# Mutational analysis of a nanobody designed against a bacterial MaoC family dehydratase

Target, a bacterial MaoC family dehydratase: MGTYEDGLKMIGAKSEVRFSESEINWPMIKYYCALVEDANPSYWDGDFARERWGSIIAPPGMLQVWMSRIQWKPGGITPAASLADSIPLPGDTLINVSTEAEFLRPMRIGDQLNVVDEIAAISPEKTTRLGTGHFVTTVATYRNQRGEVVARNTNQLFRFTKNQPSSDGAAGKEA

Starting nanobody (VHH): QVQLQESGGGLVQAGGSLRLSCAASGNTSSTYLMGWYRQAPGKEREFVAAIIYNGRTYYADSVKGRFTISRDNAKNTVYLQMNSLKPEDTAVYYCASQSYDYWGQGTQVTVSS

A model of the two together, with the target as the first chain:
């Protein structure tokens, strides 16, 4: 917890790099594509994909399949916190309001992905139906092992104090 | 912020060897993925090799079998051993912390025929 002025000092701060748990691989692509019934030959036909892309590629929708953490490993659960959780701002609640993804380059079999998150903006105080707080914009940049950007996620989050209903009343007012 | 300093470049005859070093200083938490890139005159910068903190390595096809990337985590230094050098390897070689877009100033490698 902190002040708005403390939070502003965090604009431009970057997370520690996080790596995908595995390299991109064909077995996972096939299971995903079978689940969602995606027949695109770029994901199924090695000869077609090699001619068009140089290799089998993964569907863009699998970005978070590669980047999801394996939380439990031998030795127990490793705690994780997002960069946005660490911002010293008023409010005890943080929610994701929106996510926008850009896909810039194919993800190929053998790629080891990494991500660095960055705090891009923090709004002045806003009052909504959920409560009073600050919008936080973060940008996650995903790269392959060659340093090429494959995707960006822009997230807007809301850090706020929940409106406290009284024993006889409603939640706080939205401005 | 990390500072990256390359060294070990120079002039060498074809078939020879050089070892490049990249020392990282300052905020070194950004060095988990380190890479070498090169740029010849009139050409775009190209990927050469990368190494992850756990030792896994990646190479461009043009250098596989001739170049070896390694790291010494105690010294926060990354190396590129270049063997069987060819004139087409002539370039300025840059060390990079790829995930953060931090770059060294480069070191010239010139391979004479």
């Amino acid at each position: 917890m902190g002040t708005y002025e403390d939070g502003l000092k965090m604009i431009g701060a970057k997370s520690e790099v996080r790596f995908s748990e595995s390299e991109i691989n064909w077995p996972m692509i096939k299971y995903y594509c079978a689940l969602v019934e995606d027949a695109n030959p770029s994901y199924w036909d090695g000869d077609f994909a090699r001619e068009r892309w140089g290799s089998i590629i993964a569907p863009p929708g699998m970005l978070q399949v590669w980047m999801s953490r394996i939380q439990w490993k031998p030795g127990g659960i490793t705690p994780a916190a997002s960069l946005a959780d660490s911002i010293p701002l008023p409010g005890d609640t943080l929610i994701n309001v929106s996510t926008e993804a850009e896909f810039l380059r194919p993800m190929r079999i053998g790629d080891q992905l990494n991500v660095v998150d960055e705090i891009a903006a923090i709004s002045p105080e806003k009052t909504t139906r959920l409560g009073t707080g600050h919008f936080v914009t973060t940008v996650a940049t995903y790269r392959n092992q060659r340093g090429e950007v494959v995707a960006r996620n822009t997230n807007q989050l809301f850090r706020f104090t929940k409106n406290q209903p009284s024993s006889d009343g409603a939640a706080g007012k939205e401005a | 912020q990390v500072q990256l300093q390359e060294s070990g470049g120079g002039l060498v005859q074809a078939g020879g060897s050089l070892r490049l070093s990249c020392a990282a200083s300052g905020n070194t938490s950004s060095t988990y993925l380190m890479g070498w890139y090169r740029q010849a005159p009139g050409k775009e910068r190209e990927f050469v090799a990368a190494i992850i903190y756990n030792g896994r390595t990646y190479y461009a096809d043009s250098v596989k079998g001739r170049f070896t990337i390694s790291r010494d985590n105690a010294k926060n230094t990354v190396y590129l051993q270049m063997n069987s050098l060819k004139p087409e390897d002539t370039a300025v070689y840059y060390c990079a912390s790829q995930s953060y877009d931090y770059w060294g100033q480069g070191t010239q490698v010139t391979v004479s025929s």

Residues were numbered sequentially along each chain, without an antibody numbering scheme. The site on the target comprised loop residues Lys14 to Val17, Phe19, Glu23, Gly110, Gln112 and Asn144 to Gly147, together with strand residues Asn114, Val116 and Arg143. The nanobody met it with all three complementarity-determining regions (CDRs) and framework residues Tyr37 and Phe47. Every structure and binding outcome was computed, and none was measured.

## 1. Variant Y32D

Against the starting design, Y32D in CDR1 won on predicted binding. Aspartate kept the tyrosine's packing on target Val17 and Phe19 but lost its contacts with Glu16, including a hydrogen bond. Elsewhere, binder Arg56 gained packing on target Glu23, and binder Gln98 a hydrogen bond to the target's Gln145 backbone, suggesting an indirect benefit. Y32D was carried forward.

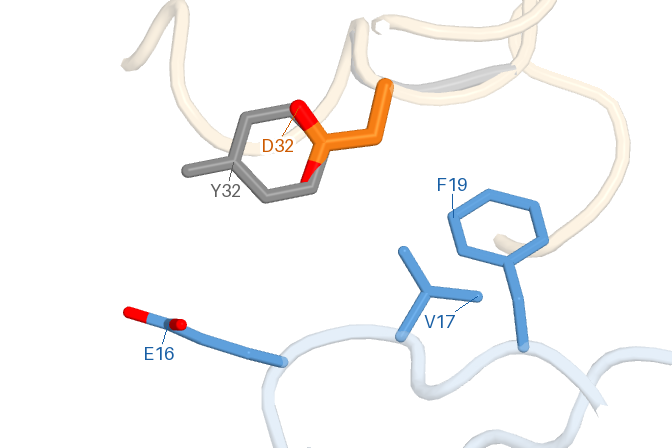
Y32D beside target Glu16, Val17 and Phe19, with the old side chain gray, the new one orange and target residues blue. In every panel, a dashed line is a polar contact in that particular model; the discussion ignores those that don't recur across predictions.

## 2. Variant Y58T, S99M

With Y58T in CDR2 and S99M in CDR3, the binder was expected to bind far less avidly than the best design so far. No reliable pose emerged. Binder Tyr58 had hydrogen-bonded to target Glu23 and Gln112, and binder Ser99 to target Asn114; either replacement could have been responsible.

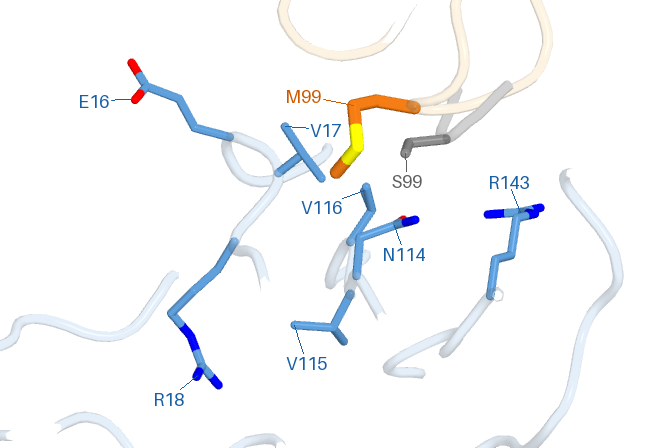
S99M laid onto the earlier pose, near target Val17, Asn114, Val116 and Arg143.

## 3. Variant L33Y, R56H

The effect of L33Y in CDR1 with R56H in CDR2 was predicted to be much weaker binding. Histidine, shorter and mostly neutral, lost the arginine's salt bridge to target Glu23. The tyrosine reached the target's Gln145 backbone, while binder Gln98 lost its hydrogen bond there and CDR3 contacts shifted. Both mutations may have contributed.

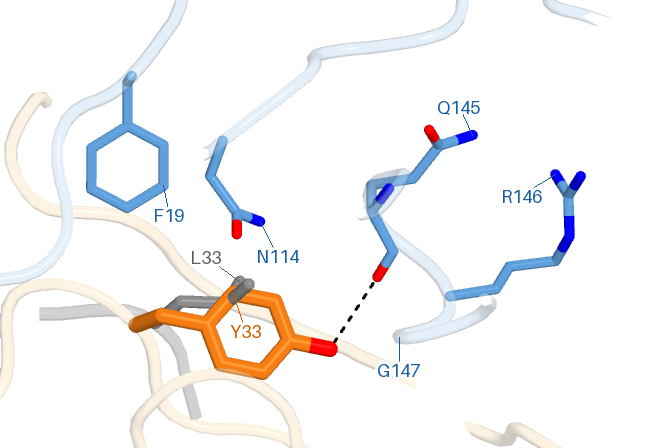
L33Y among target Phe19, Asn114 and Gln145 to Gly147.

## 4. Variant D32F, Y58N

Predicted affinity was greatly diminished by D32F with Y58N, and the complex could not be modelled with confidence. The pair restored a ring beside target Val17 and Phe19 while removing the one that lay on Gln112 and Gln145. Their effects could not be separated.

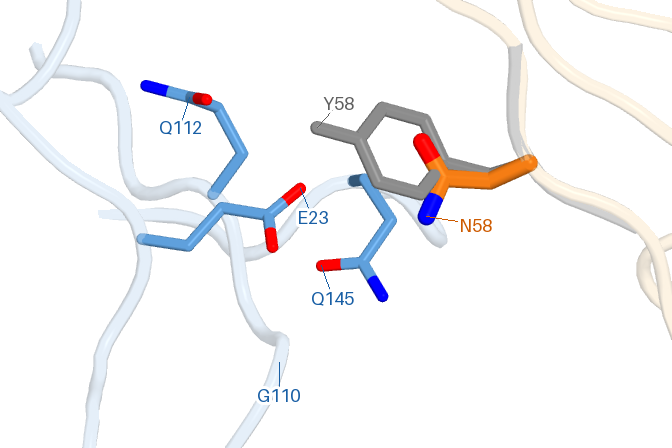
Y58N laid onto the earlier pose, near target Glu23, Gln112 and Gln145.

## 5. Variant L33Y

L33Y alone led to a predicted impairment of binding. Like leucine, tyrosine packed on target Phe19, and it added packing and a hydrogen bond at Gln145. However, binder Gln98 lost its hold on target Gln145 and Gly147, and binder Ser99 its hydrogen bond to target Asn114. The larger ring apparently gained its contacts at the expense of CDR3.

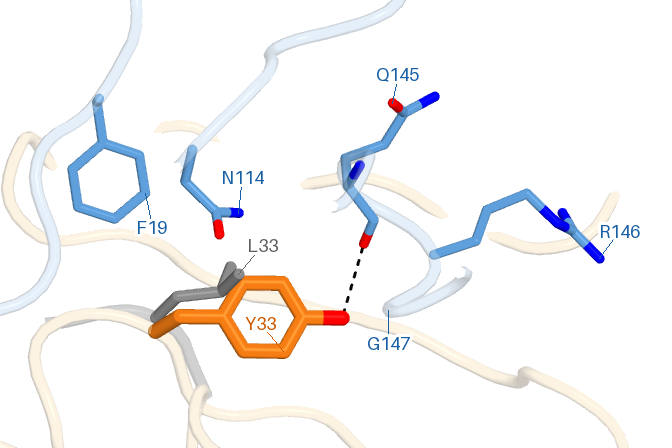
L33Y with target Phe19, Asn114, Gln145 and Gly147.

## 6. Variant Y58L, Y100F

With Y58L and the CDR3 mutation Y100F in place, predicted binding fell sharply. No dependable pose was obtained. Both mutations removed a hydroxyl from a binder tyrosine: Tyr58 had hydrogen-bonded to target Glu23 and Gln112, and Tyr100 to the backbone of target Ser15 and Val17. Position 58 also lost its ring.

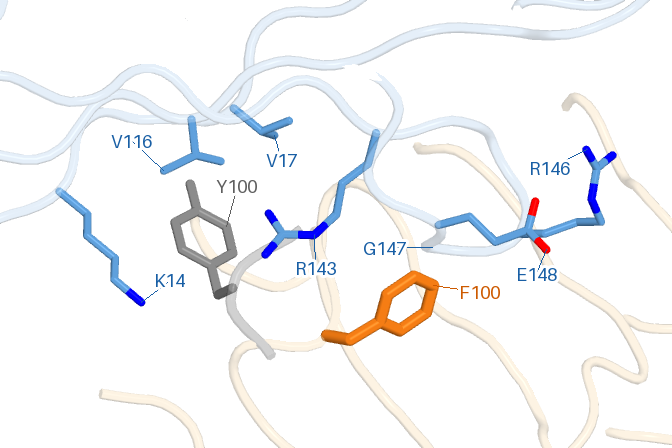
Y100F laid onto the earlier pose, near target Lys14, Val17 and Val116.

## 7. Variant Y58I

Against the best design so far, Y58I lost on predicted binding by a wide margin. This single mutation sufficed to leave the pose uncertain. Branched, aliphatic isoleucine presumably could not replace the broad, flat surface that tyrosine laid against target Gln112 and Gln145.

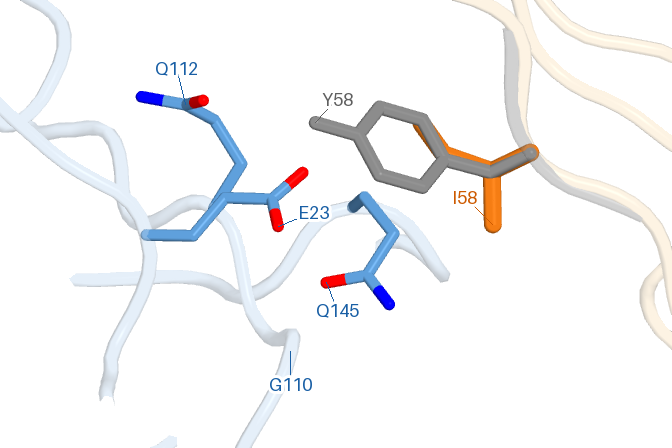
Y58I laid onto the earlier pose, near target Glu23, Gln112 and Gln145.

## 8. Variant L33V, S99G

The binder with L33V and S99G was expected to bind much less avidly. Valine still packed on target Phe19, whereas glycine only grazed Val17 and lost the serine's hydrogen bonds to Asn114 and Arg143. A more flexible CDR3 was a plausible cause, although the valine's share was unknown.

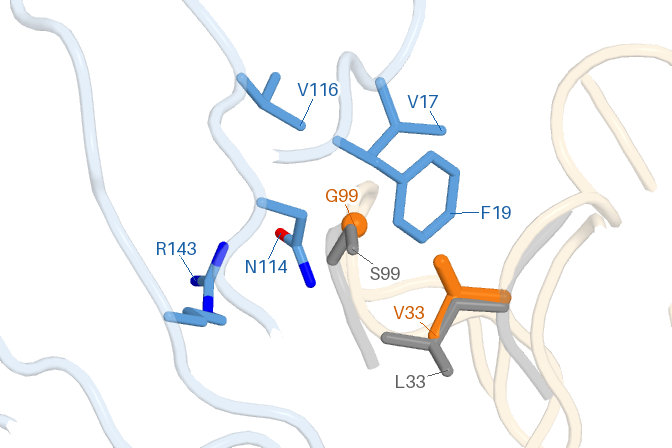
S99G and L33V with target Val17, Phe19, Asn114 and Arg143.

## 9. Variant S30R, R56K

The effect of S30R in CDR1 with R56K was predicted to be stronger binding. Binder Ser30 had made no lasting contact, but the longer arginine hydrogen-bonded to the backbone of target Lys14. Lysine preserved the salt bridge to target Glu23, though with less packing. The new hydrogen bond may have helped, but neither mutation was tested alone. Both were carried forward.

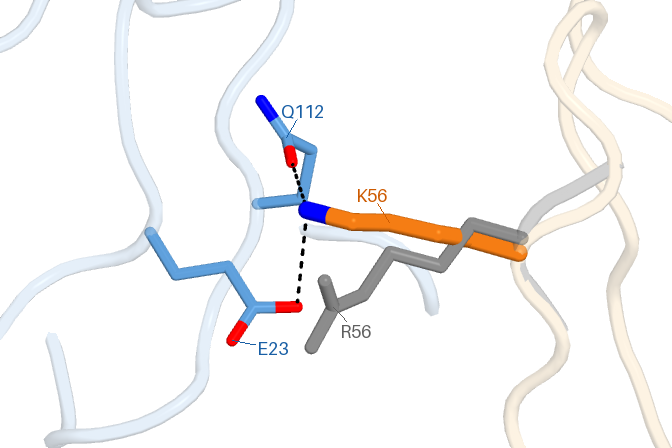
R56K beside target Glu23 and Gln112.

## 10. Variant D32Y

Predicted affinity was diminished by the reversion D32Y. Both side chains packed on target Val17 and Phe19, so the contacts did not explain the difference. The result nevertheless agreed with the first variant in favoring aspartate over tyrosine.

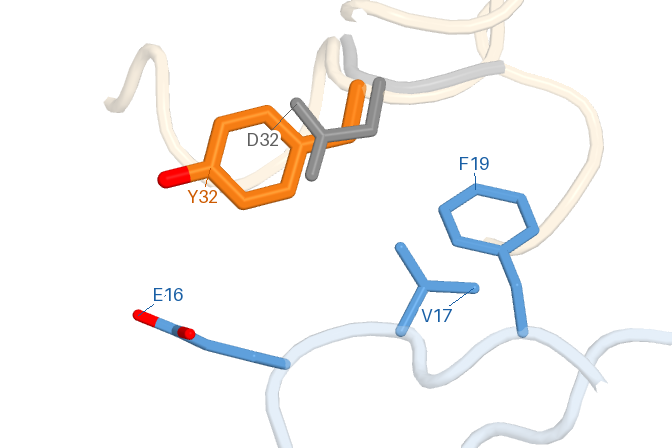
D32Y beside target Glu16, Val17 and Phe19.

## 11. Variant Y58F, S99R

Y58F with S99R brought a severe predicted impairment. Phenylalanine kept the packing on target Gln112 and Gln145 but lost the hydrogen bond to Glu23. Arginine made new contacts, yet placed its positive charge near target Arg143, and binder Arg30 and Gln98 lost their hydrogen bonds. Repulsion and crowding were plausible causes, though not isolated from the loss of the hydroxyl.

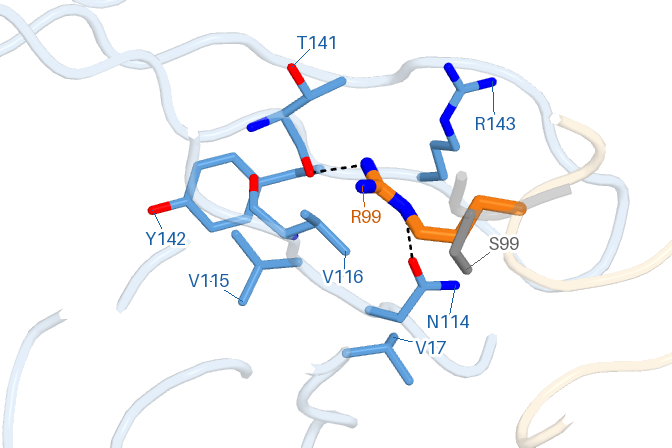
S99R among target Val17, Asn114, Val116, Thr141 and Arg143.

## 12. Variant Y58W, Q98I

With Y58W and the CDR3 mutation Q98I in place, predicted binding rose. Tryptophan packed on target Gln112 and Gln145 without the tyrosine's hydrogen bond to Glu23. Isoleucine gave up the glutamine's bond to the target's Gln145 backbone and only brushed that loop. Those hydrogen bonds were therefore dispensable in this combination, perhaps offset by the broader indole ring. Both mutations were retained, with the credit unassigned.

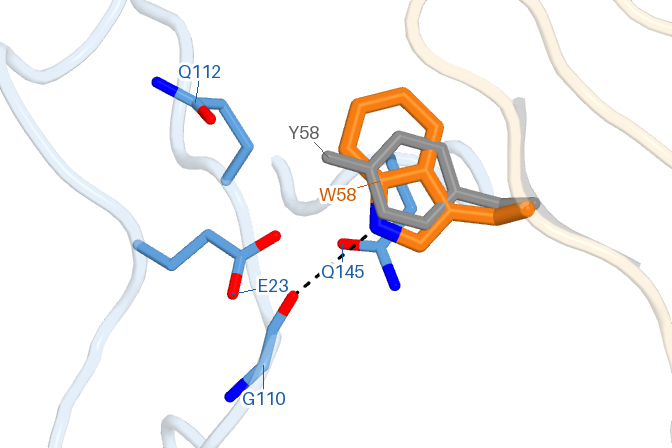
Y58W beside target Glu23, Gln112 and Gln145.

## 13. Variant Y53R, S99A

Y53R in CDR2 with S99A roughly tied with the best design so far on predicted binding. Arginine lost the tyrosine's packing on target Phe19. Alanine lost the hydrogen bond to target Asn114 but kept the Val17 packing and the backbone bond to Arg143, suggesting that compact shape mattered more than the serine hydroxyl. Neither mutation was adopted.

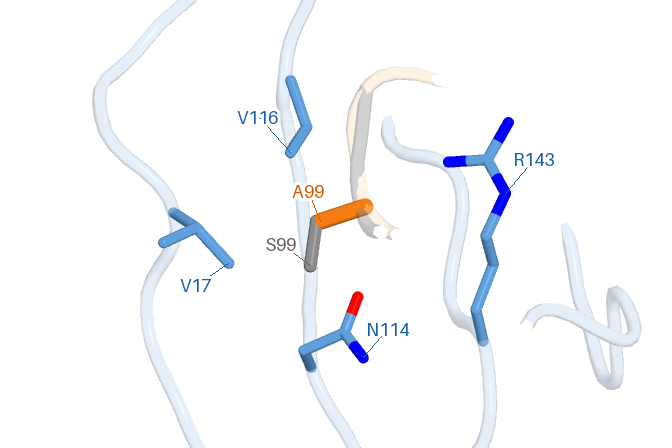
S99A among target Val17, Asn114, Val116 and Arg143.

## 14. Variant I98Y, S99F

The binder with I98Y and S99F was expected to bind far less avidly. No credible pose was found. Adjacent aromatic rings may have overfilled the space near target Val17, Asn114 and Arg143, where binder Ser99 had fitted, but neither was examined separately.

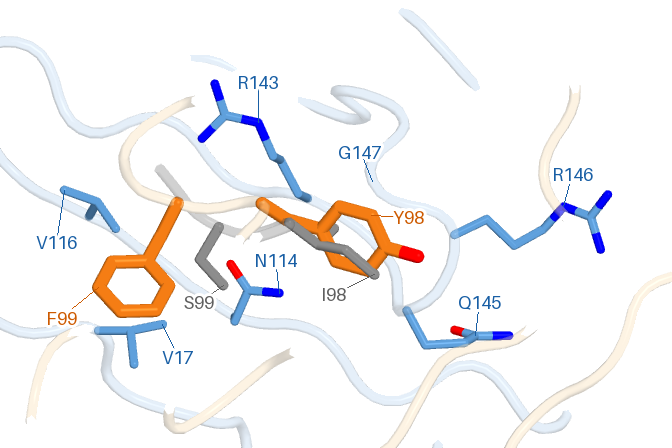
S99F and I98Y with target Val17, Asn114, Arg143 and Gln145 to Gly147.

## 15. Variant S29K

S29K in CDR1 was predicted to make binding neither stronger nor weaker. Like serine, lysine only skimmed target Glu16, and no salt bridge formed despite the opposite charges. The mutation was not kept.

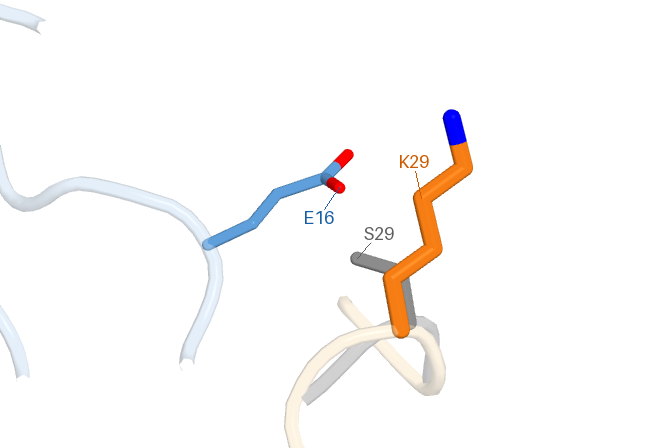
S29K near target Glu16.

## 16. Variant S29H, W58S

Predicted affinity was greatly diminished by S29H with W58S. Histidine gained a hydrogen bond to target Glu16, but serine lost the tryptophan's packing on Gln112 and Gln145, and binder Lys56 lost a hydrogen bond to target Gln112. Given the Y58I result, removal of the ring was the likelier cause.

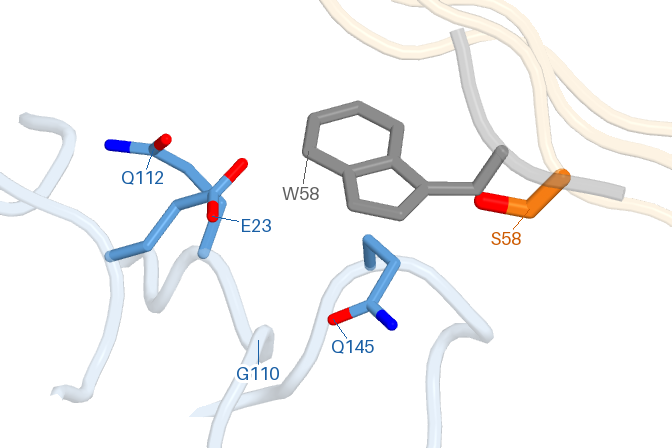
W58S beside target Glu23, Gln112 and Gln145.

## 17. Variant L33N, Y100F

L33N with Y100F produced a predicted impairment. Asparagine still touched target Phe19 but no longer Gln145. Phenylalanine kept the packing on target Lys14, Val17 and Val116 but, lacking a hydroxyl, lost the hydrogen bonds to the Ser15 and Val17 backbone. Binder Arg30 also released target Lys14. Either mutation could have contributed.

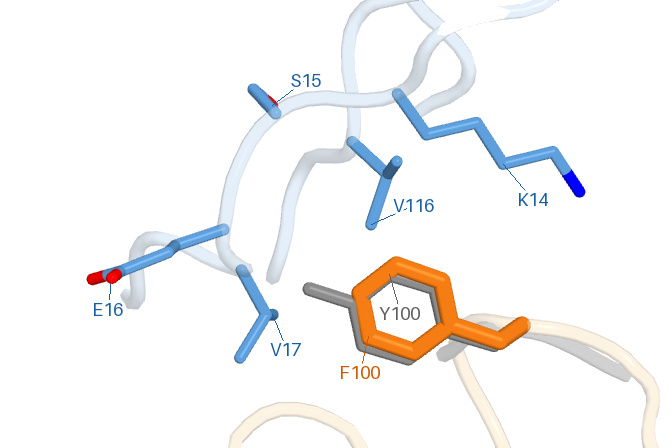
Y100F beside target Lys14 to Val17 and Val116.

## 18. Variant Y59M

With Y59M in CDR2, predicted binding stayed level. Neither side chain made a persistent contact with the target, consistent with a position outside the interface. Tyrosine was retained.

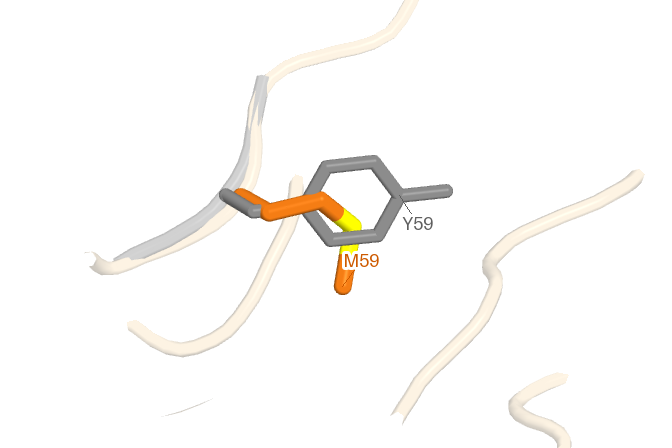
Y59M, with no target residue close enough to be drawn.

## The best design and the target's preferences

The best design was variant 12, which carried S30R, Y32D, R56K, Y58W and Q98I. Its interface was modelled with confidence, and its predicted binding was far stronger than that of the starting nanobody.

Final sequence: QVQLQESGGGLVQAGGSLRLSCAASGNTSRTDLMGWYRQAPGKEREFVAAIIYNGKTWYADSVKGRFTISRDNAKNTVYLQMNSLKPEDTAVYYCASISYDYWGQGTQVTVSS

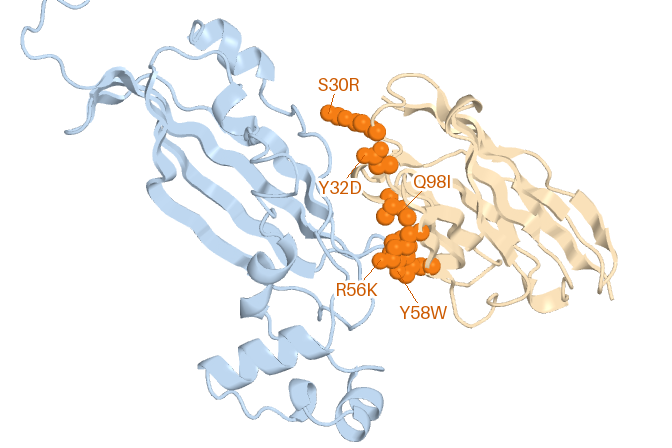
The final complex, with the target pale blue, the binder pale orange and side chains differing from the start as orange spheres.

The predictions favored a large aromatic side chain, tryptophan or tyrosine, at binder position 58, lying on target Gln112 and Gln145. They favored a compact serine or alanine at binder position 99, against target Val17, and tyrosine at 100, which combined packing with hydrogen bonds to the target backbone. The preferred designs also held a positive residue at binder position 56, opposite target Glu23, and arginine at 30, reaching target Lys14. Beside target Phe19, aspartate was preferred to tyrosine at binder position 32, and leucine to tyrosine at 33. Framework Tyr37 and Phe47 contacted target Arg146 but were never varied, while binder positions 29, 53 and 59 appeared tolerant.

The predictions argued against non-aromatic residues at binder position 58 and tyrosine at 33. Glycine or bulky residues at 99, histidine at 56 and phenylalanine at 100 also appeared unfavorable, although these were tested only alongside other mutations.